The target is a type II secretion system protein GspE N-terminal domain-containing protein from unclassified Planctomycetota.

Target sequence: MANIQRMTPKRLGEIFTHSGLITNEQLEEALADQKKTGKHLGELLVERGYVTERDVAEAIATQFSLPYLSPAQYFSPGEVAKSVPVEVMRTHHLVPIDKLGKILMVVIAGPVDSEVLEQIEADTKTTLQIYVGTISDVNEAIDKLSETARRQKDKTSSE

Starting minibinder sequence: SLSEEEEAELEKELRELLKELAELEAEVLKQDAKIEKAEEEEAKIPKSPEGRAYYAAQRQRIAELGRELNELNNQIHEVLMRIREVYRRMAQ

This is the structural model for those sequences.
Amino acid sequence: MANIQRMTPKRLGEIFTHSGLITNEQLEEALADQKKTGKHLGELLVERGYVTERDVAEAIATQFSLPYLSPAQYFSPGEVAKSVPVEVMRTHHLVPIDKLGKILMVVIAGPVDSEVLEQIEADTKTTLQIYVGTISDVNEAIDKLSETARRQKDKTSSE
Amino acid sequence: SLSEEEEAELEKELRELLKELAELEAEVLKQDAKIEKAEEEEAKIPKSPEGRAYYAAQRQRIAELGRELNELNNQIHEVLMRIREVYRRMAQ
């Protein structure tokens, strides 16, 4: 989709400092935590209380001109359970919510490199339509897809 | 199950929606290019007193272009929801 072209590997920290949501000192502390833990920067900033989850989602949506969408309201887990590997979802904080022919609707909770998005399109043979959601909502949807895929596998195995 | 007439009408509606989607996607590409060019020009503005007013004007222009892109994305979402409903009806 057209909005993928602006999904460059811009650092989330620059988005927050340029918007005034955090100070450079707060960013440096969170980056040090990220180096030690491997967690997503947005999660660490929220855990430290520097920003809310809504602040993170709004900053990303504003920076990339992306629409907001809560996964819970539009989620079709059975339709998308095997479209993207769960490991890719967790690594890139991204969750598919519905598939409409060749269009895959996905919600992100952090910036995703355009090369990653292009690879997902190639692997699924789809075109992505991208929305922004909160960290908690995206994590909840990923957990639900992981559970749905496991239940489908268990059901097939017990035959 | 759908009659032959109902299937043909749904297929026609789907084709019209997919055409509308493609037109909106083309407009998004044009708008994206405008924003990218404006951001490149902003990056070249000197951080001097002379540049300050020009920087503010360019920030306003980028914000307006971004709001227009948001509206296009909202229209795309609306078209996708109409496509979703057509697929749901075709599956009956």

All structures and binding effects described here are computed, and none has been tested experimentally.

## Candidate 1

With D32S/L69H/N73A, predicted binding is sharply reduced. In the starting binder, D32 on helix 1 lies against target R6. On helix 2, L69 touches target S65, while N73 hydrogen-bonds to that serine's backbone and contacts target P67. Alanine cannot make this bond, but the variant has no reliable bound model, and no single edit can be blamed.

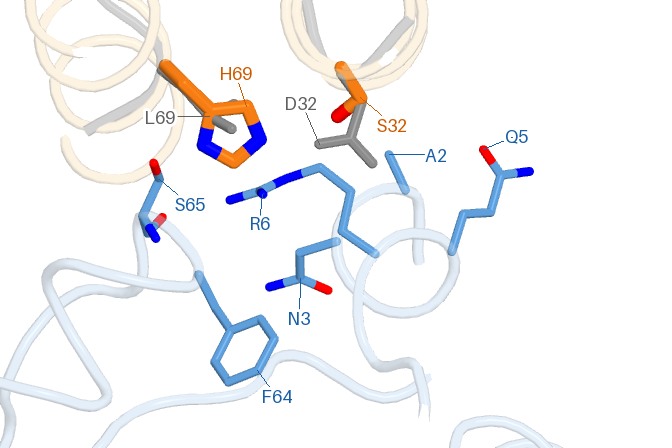
D32S and L69H are overlaid on the parent pose near target R6 and S65, with old side chains gray, new ones orange and target residues blue. The close-ups each come from a single predicted structure, whose polar contacts are dashed; some don't hold up in repeat predictions, and the text doesn't count them.

## Candidate 2

N73F alone is predicted to impair binding severely. The complex can no longer be modeled with confidence. Phenylalanine is bulkier than asparagine and cannot hydrogen-bond to the backbone of target S65, and either difference could matter.

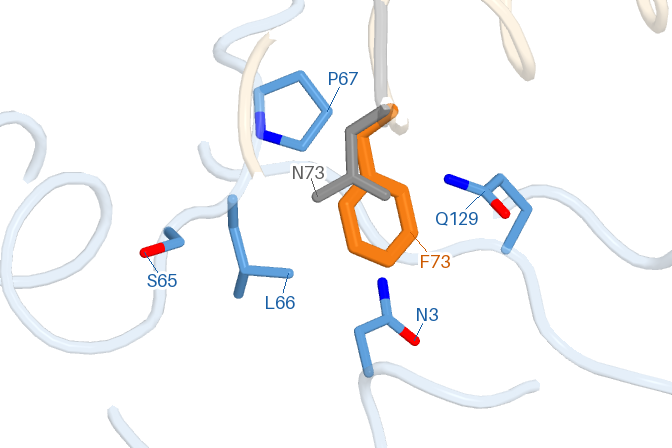
N73F is overlaid on the parent pose beside target S65, L66 and P67.

## Candidate 3

I35M/N73M/L80Q/R84Y is expected to reduce affinity greatly. In the parent sequence, I35 contacts target R6, L80 rests on target L100, I103 and Q129, and R84 forms a salt bridge with target D98. The edits put a polar group on a largely hydrophobic patch and remove both that positive charge and the amide at binder position 73. Each is a plausible cost, though no dependable pose emerges.

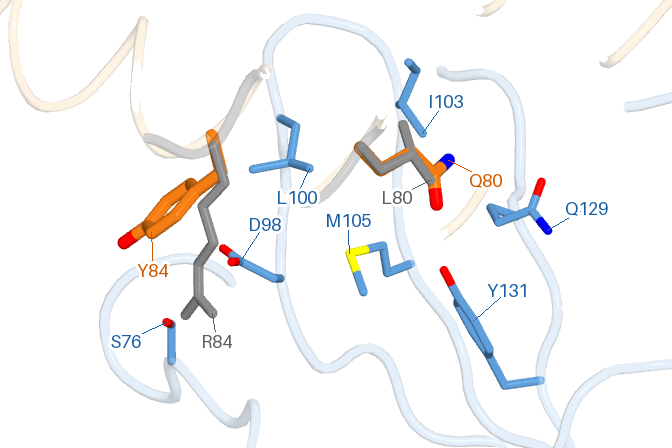
R84Y and L80Q are overlaid on the parent pose near target D98, L100 and I103.

## Candidate 4

Predicted binding falls steeply with N73S. Again, the binder cannot be placed reliably. Serine is polar but may be too short to reach the target S65 backbone or cover P67, so excess bulk is evidently not the only way to lose at this position.

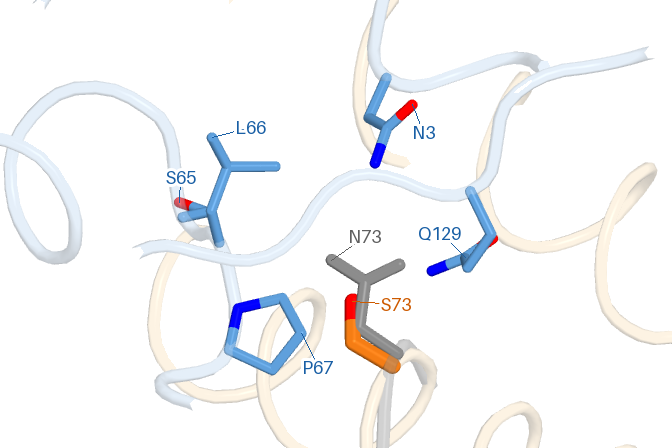
N73S is overlaid on the parent pose next to target S65 and P67.

## Candidate 5

L21Y is predicted to improve binding substantially. The leucine, on binder helix 1, only grazes target I103. Tyrosine settles against I103 and hydrogen-bonds to target Q129, suggesting that a longer ring with a polar tip suits this boundary between hydrophobic and polar surface. This candidate becomes the parent sequence.

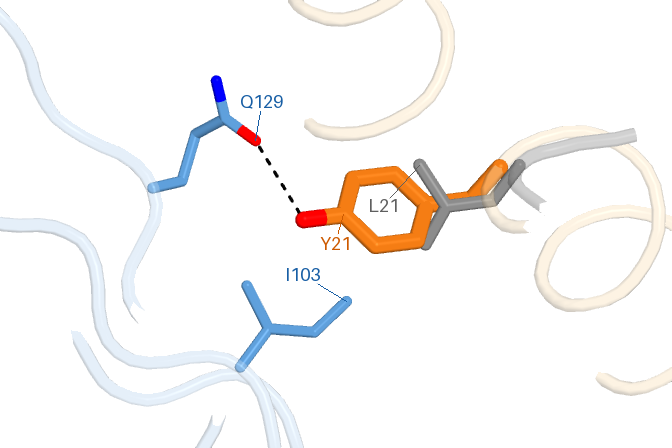
L21Y is shown with target I103 and Q129.

## Candidate 6

For Y21F/N73L/I83L, predicted binding is reduced. Binder F21 keeps the contact with target I103 but loses the bond to Q129. Binder L73 likewise keeps target P67 but loses the bond to the S65 backbone, and L83 sits more loosely on target L100 than isoleucine does. The salt bridge to target R6 passes from binder E39 to D32. The lost hydrogen bonds may explain the decline, and the parent sequence is retained.

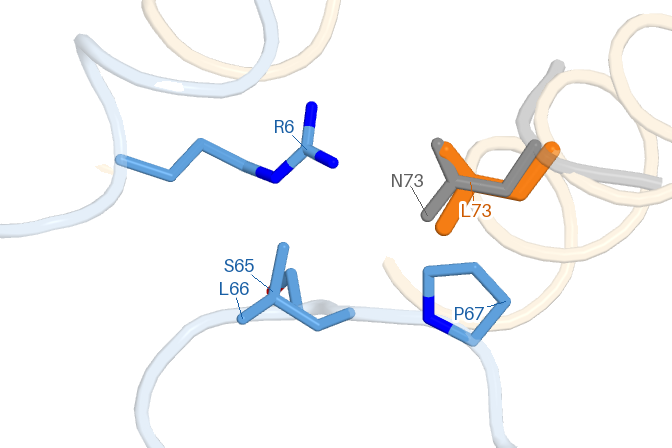
N73L is shown with target R6, S65 and P67.

## Candidate 7

G66R/L69I/H77F is expected to enhance affinity. Binder R66 reaches target T62, whereas glycine only brushes S65, and binder I69 maintains leucine's contact with target S65. Binder F77 gives up histidine's hydrogen bonds to target Y74 and Y131 but stays against both rings and also reaches target L69.

Elsewhere, binder E25 replaces E39 as the partner of target R6 and bonds to target Q129, while binder N73 and R84 lose their bonds to the target backbone. Broader packing may outweigh these losses, although the edits' contributions cannot be separated. All three are carried forward.

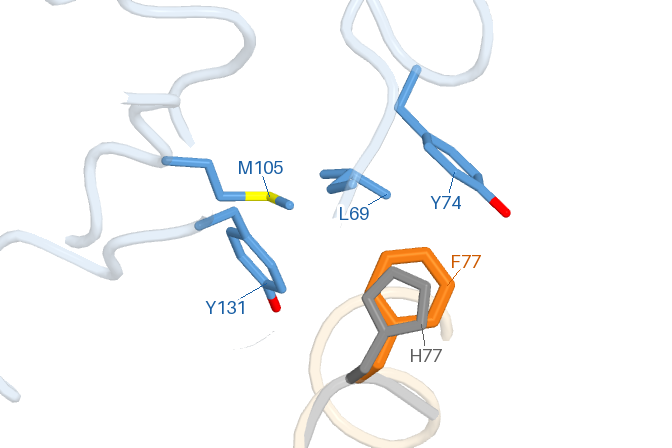
H77F is shown among target L69, Y74 and Y131.

## Candidate 8

Y21L/R66G/I69L/Y87R is predicted to impair binding heavily. The first three edits restore starting residues, removing the bond to target Q129 and the steady contacts of binder positions 66 and 69 with target T62 and S65. Binder Y87 covers target L100 and G101, whereas arginine finds no stable partner and may be poorly suited to that nonpolar surface. The pose also shifts, consistent with a loss of support at several sites.

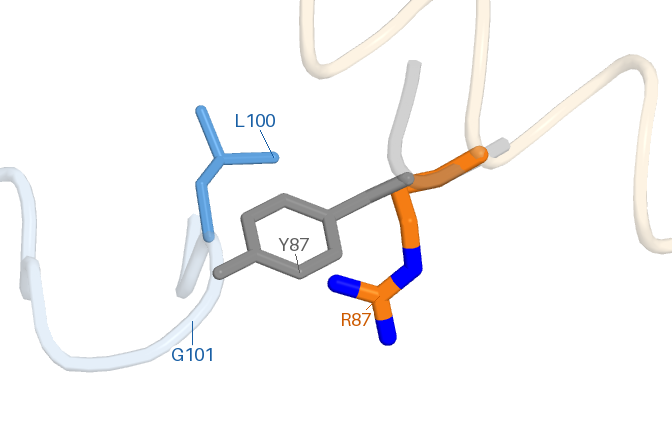
Y87R is shown beside target L100 and G101.

## Candidate 9

A large drop in predicted binding follows A22I/N73Y/F77Y/L80R. No trustworthy complex is obtained. In the parent sequence, A22 has no steady target contact, N73 now hydrogen-bonds to target R6, and F77 and L80 occupy largely hydrophobic sites. A charge against target L100 and I103, or another large ring at binder position 73, could account for the drop.

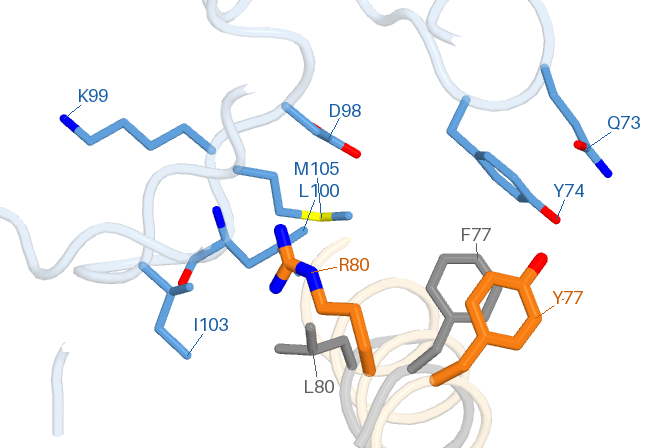
L80R and F77Y are overlaid on the parent pose near target Y74, L100 and I103.

## Candidate 10

With Y21L/A63K/R66G/F77H, affinity is expected to be much lower. Binder position 63 has no lasting target contact as either alanine or lysine. The reversions at binder positions 21 and 66 give up target Q129 and T62. Binder H77 regains its hydrogen bonds to target Y74 and Y131 but loses target L69, and binder E25 loses its salt bridge to target R6. The recovered bonds apparently cannot offset these losses.

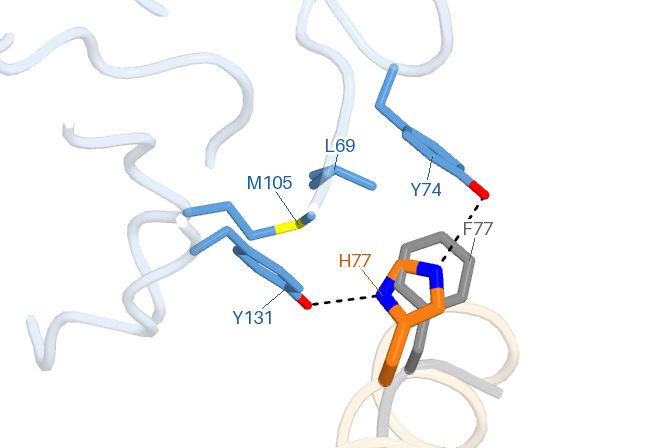
F77H is shown with target L69, Y74 and Y131.

## Candidate 11

E36Q leaves predicted binding essentially unchanged. The binder's glutamate skims target T8, and the glutamine skims target Q63. The charge appears to matter little at this marginal contact, and the edit is not adopted here.

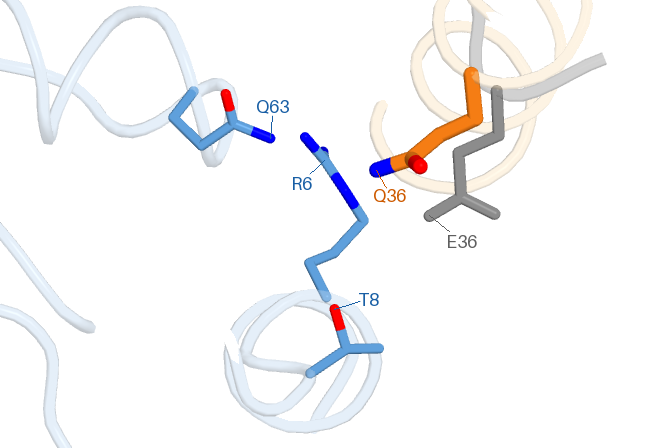
E36Q is shown near target R6, T8 and Q63.

## Candidate 12

R66P/F77Q/M81L is expected to reduce affinity markedly. The bound arrangement becomes uncertain. Proline may distort binder helix 2 as well as removing the side chain that reaches target T62. Glutamine replaces the ring lying against target L69, Y74 and Y131, and branched leucine may fit target Y74 and M105 less well than methionine.

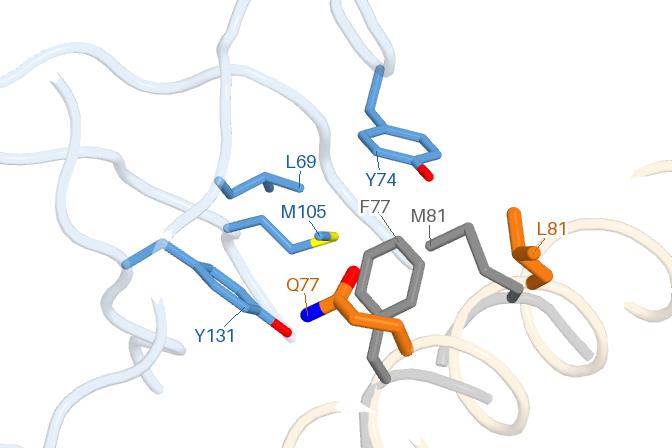
F77Q and M81L are overlaid on the parent pose near target L69, Y74, M105 and Y131.

## Candidate 13

Predicted binding is greatly reduced by L80M/M81L/R84K/Y87H. These edits alter the stretch of binder helix 2 facing target Y74, D98, L100 and I103, and no convincing pose results. Methionine and leucine remain hydrophobic, and lysine keeps the charge that pairs with target D98. Side-chain shape may therefore matter as well as chemical class, though the responsible edit is unknown.

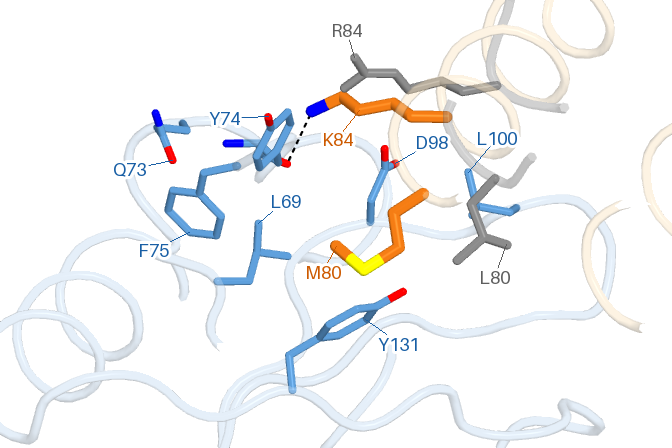
L80M and R84K are shown near target Y74, D98 and L100.

## Candidate 14

L29A has little effect on predicted binding. The binder's leucine contacts target Q5, whereas alanine contacts target A2. Binder E25 loses its salt bridge to target R6, and binder R66 gains a hydrogen bond to the target T62 backbone. A large side chain seems unnecessary at position 29, but the parent sequence stays as it is.

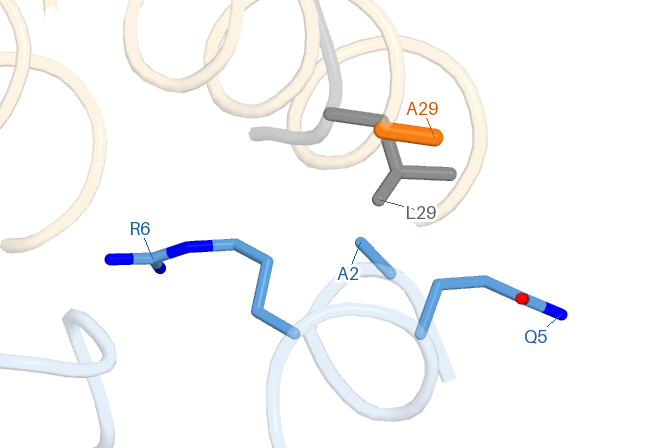
L29A is shown with target A2, Q5 and R6.

## Candidate 15

L29F/R66S/N73V/R84L is predicted to impair binding strongly. The model gives no credible placement for the binder. Besides adding bulk near target Q5, the edits shorten the side chain facing target T62, remove the amide that bonds to target R6 and eliminate the charge paired with target D98. Any of these could contribute.

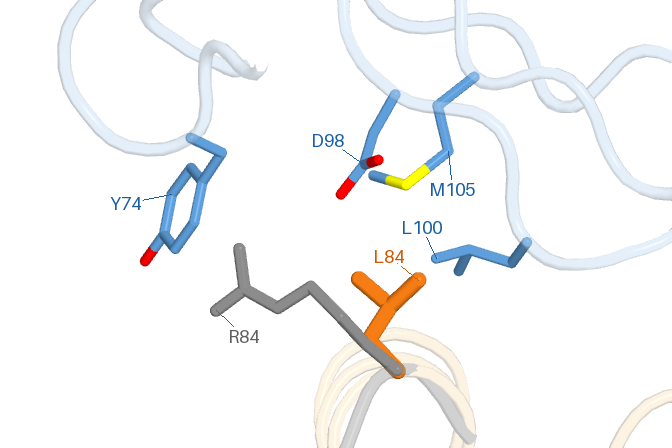
R84L is overlaid on the parent pose near target Y74, D98 and L100.

## Candidate 16

Predicted binding is improved by L29A/E36Q/N73H/I76N. Binder H73 exchanges asparagine's bond to target R6 for one to the S65 backbone, and it contacts target L66 as well as P67. Binder A29 now touches target M1, Q36 lies against target R6, and D32 takes over the R6 salt bridge from E25. Binder N76, like the isoleucine it replaces, only grazes target Q129.

L29A and E36Q are each neutral alone, which points to position 73, position 76 or the combination. Histidine is a plausible contributor because it offers both a hydrogen bond and a compact ring. All four edits enter the parent sequence.

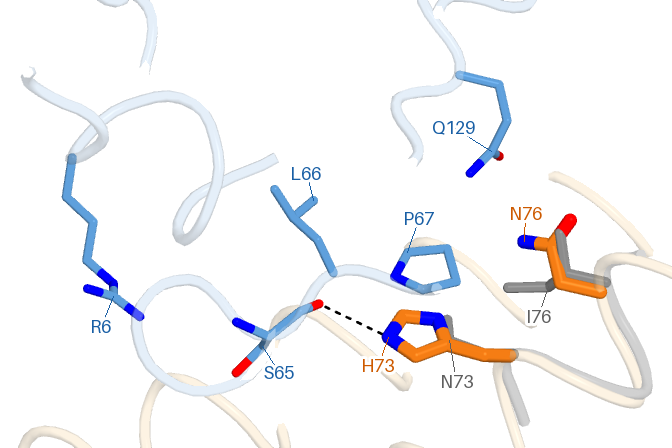
N73H and I76N are shown with target R6, S65, L66, P67 and Q129.

## Candidate 17

N76Y is expected to reduce affinity substantially. Tyrosine turns a glancing contact with target Q129 into packing and a hydrogen bond, and binder R66 and F77 also gain contacts. These changes do not explain the decline, and the edit is discarded.

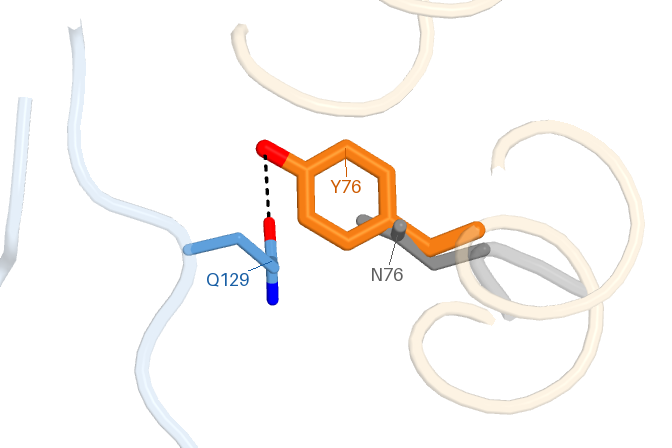
N76Y is shown with target Q129.

## Final design and target preferences

Candidate 16 is the best design overall, with predicted binding far better than at the start and a confidently modeled interface. It carries L21Y/L29A/E36Q/G66R/L69I/N73H/I76N/H77F.

Final sequence: SLSEEEEAELEKELRELLKEYAELEAEVAKQDAKIQKAEEEEAKIPKSPEGRAYYAAQRQRIAELRREINELHNQNFEVLMRIREVYRRMAQ

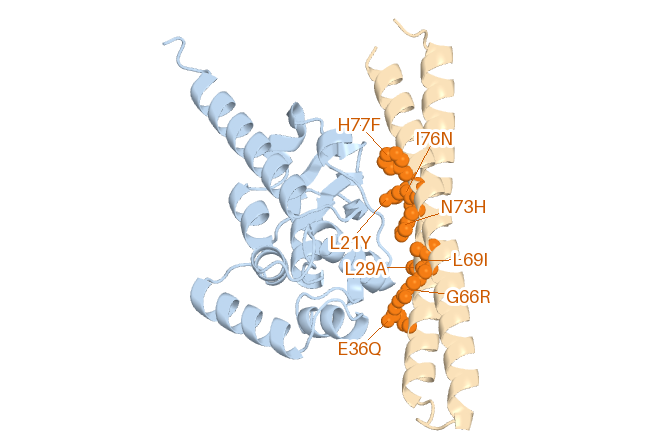
The final complex is shown with the target pale blue, the binder pale orange and side chains that differ from the start as orange spheres.

The predictions favor hydrophobic coverage along binder helix 2: F77 against target L69 and Y131, M81 against target Y74, L80 against target L100 and I103, and Y87 over target L100 and G101. Binder R84 adds a salt bridge to target D98, while R66 and I69 extend the interface to target T62 and S65. Support for these residues comes from combined edits, so their individual importance is uncertain.

The clearest evidence concerns binder positions 21 and 73. Position 21 favors tyrosine, which both covers target I103 and bonds to Q129. Position 73 favors a medium-sized hydrogen-bonding side chain, histidine or asparagine, beside target S65 and P67. On helix 1, D32 supplies an acidic partner for target R6, and positions 29 and 36 tolerate alanine and glutamine.

The predictions argue against phenylalanine or serine at binder position 73 and tyrosine at 76. More tentatively, they disfavor other nonpolar residues at 73, polar or charged replacements at 80, and the loss of arginine at 66 or 84.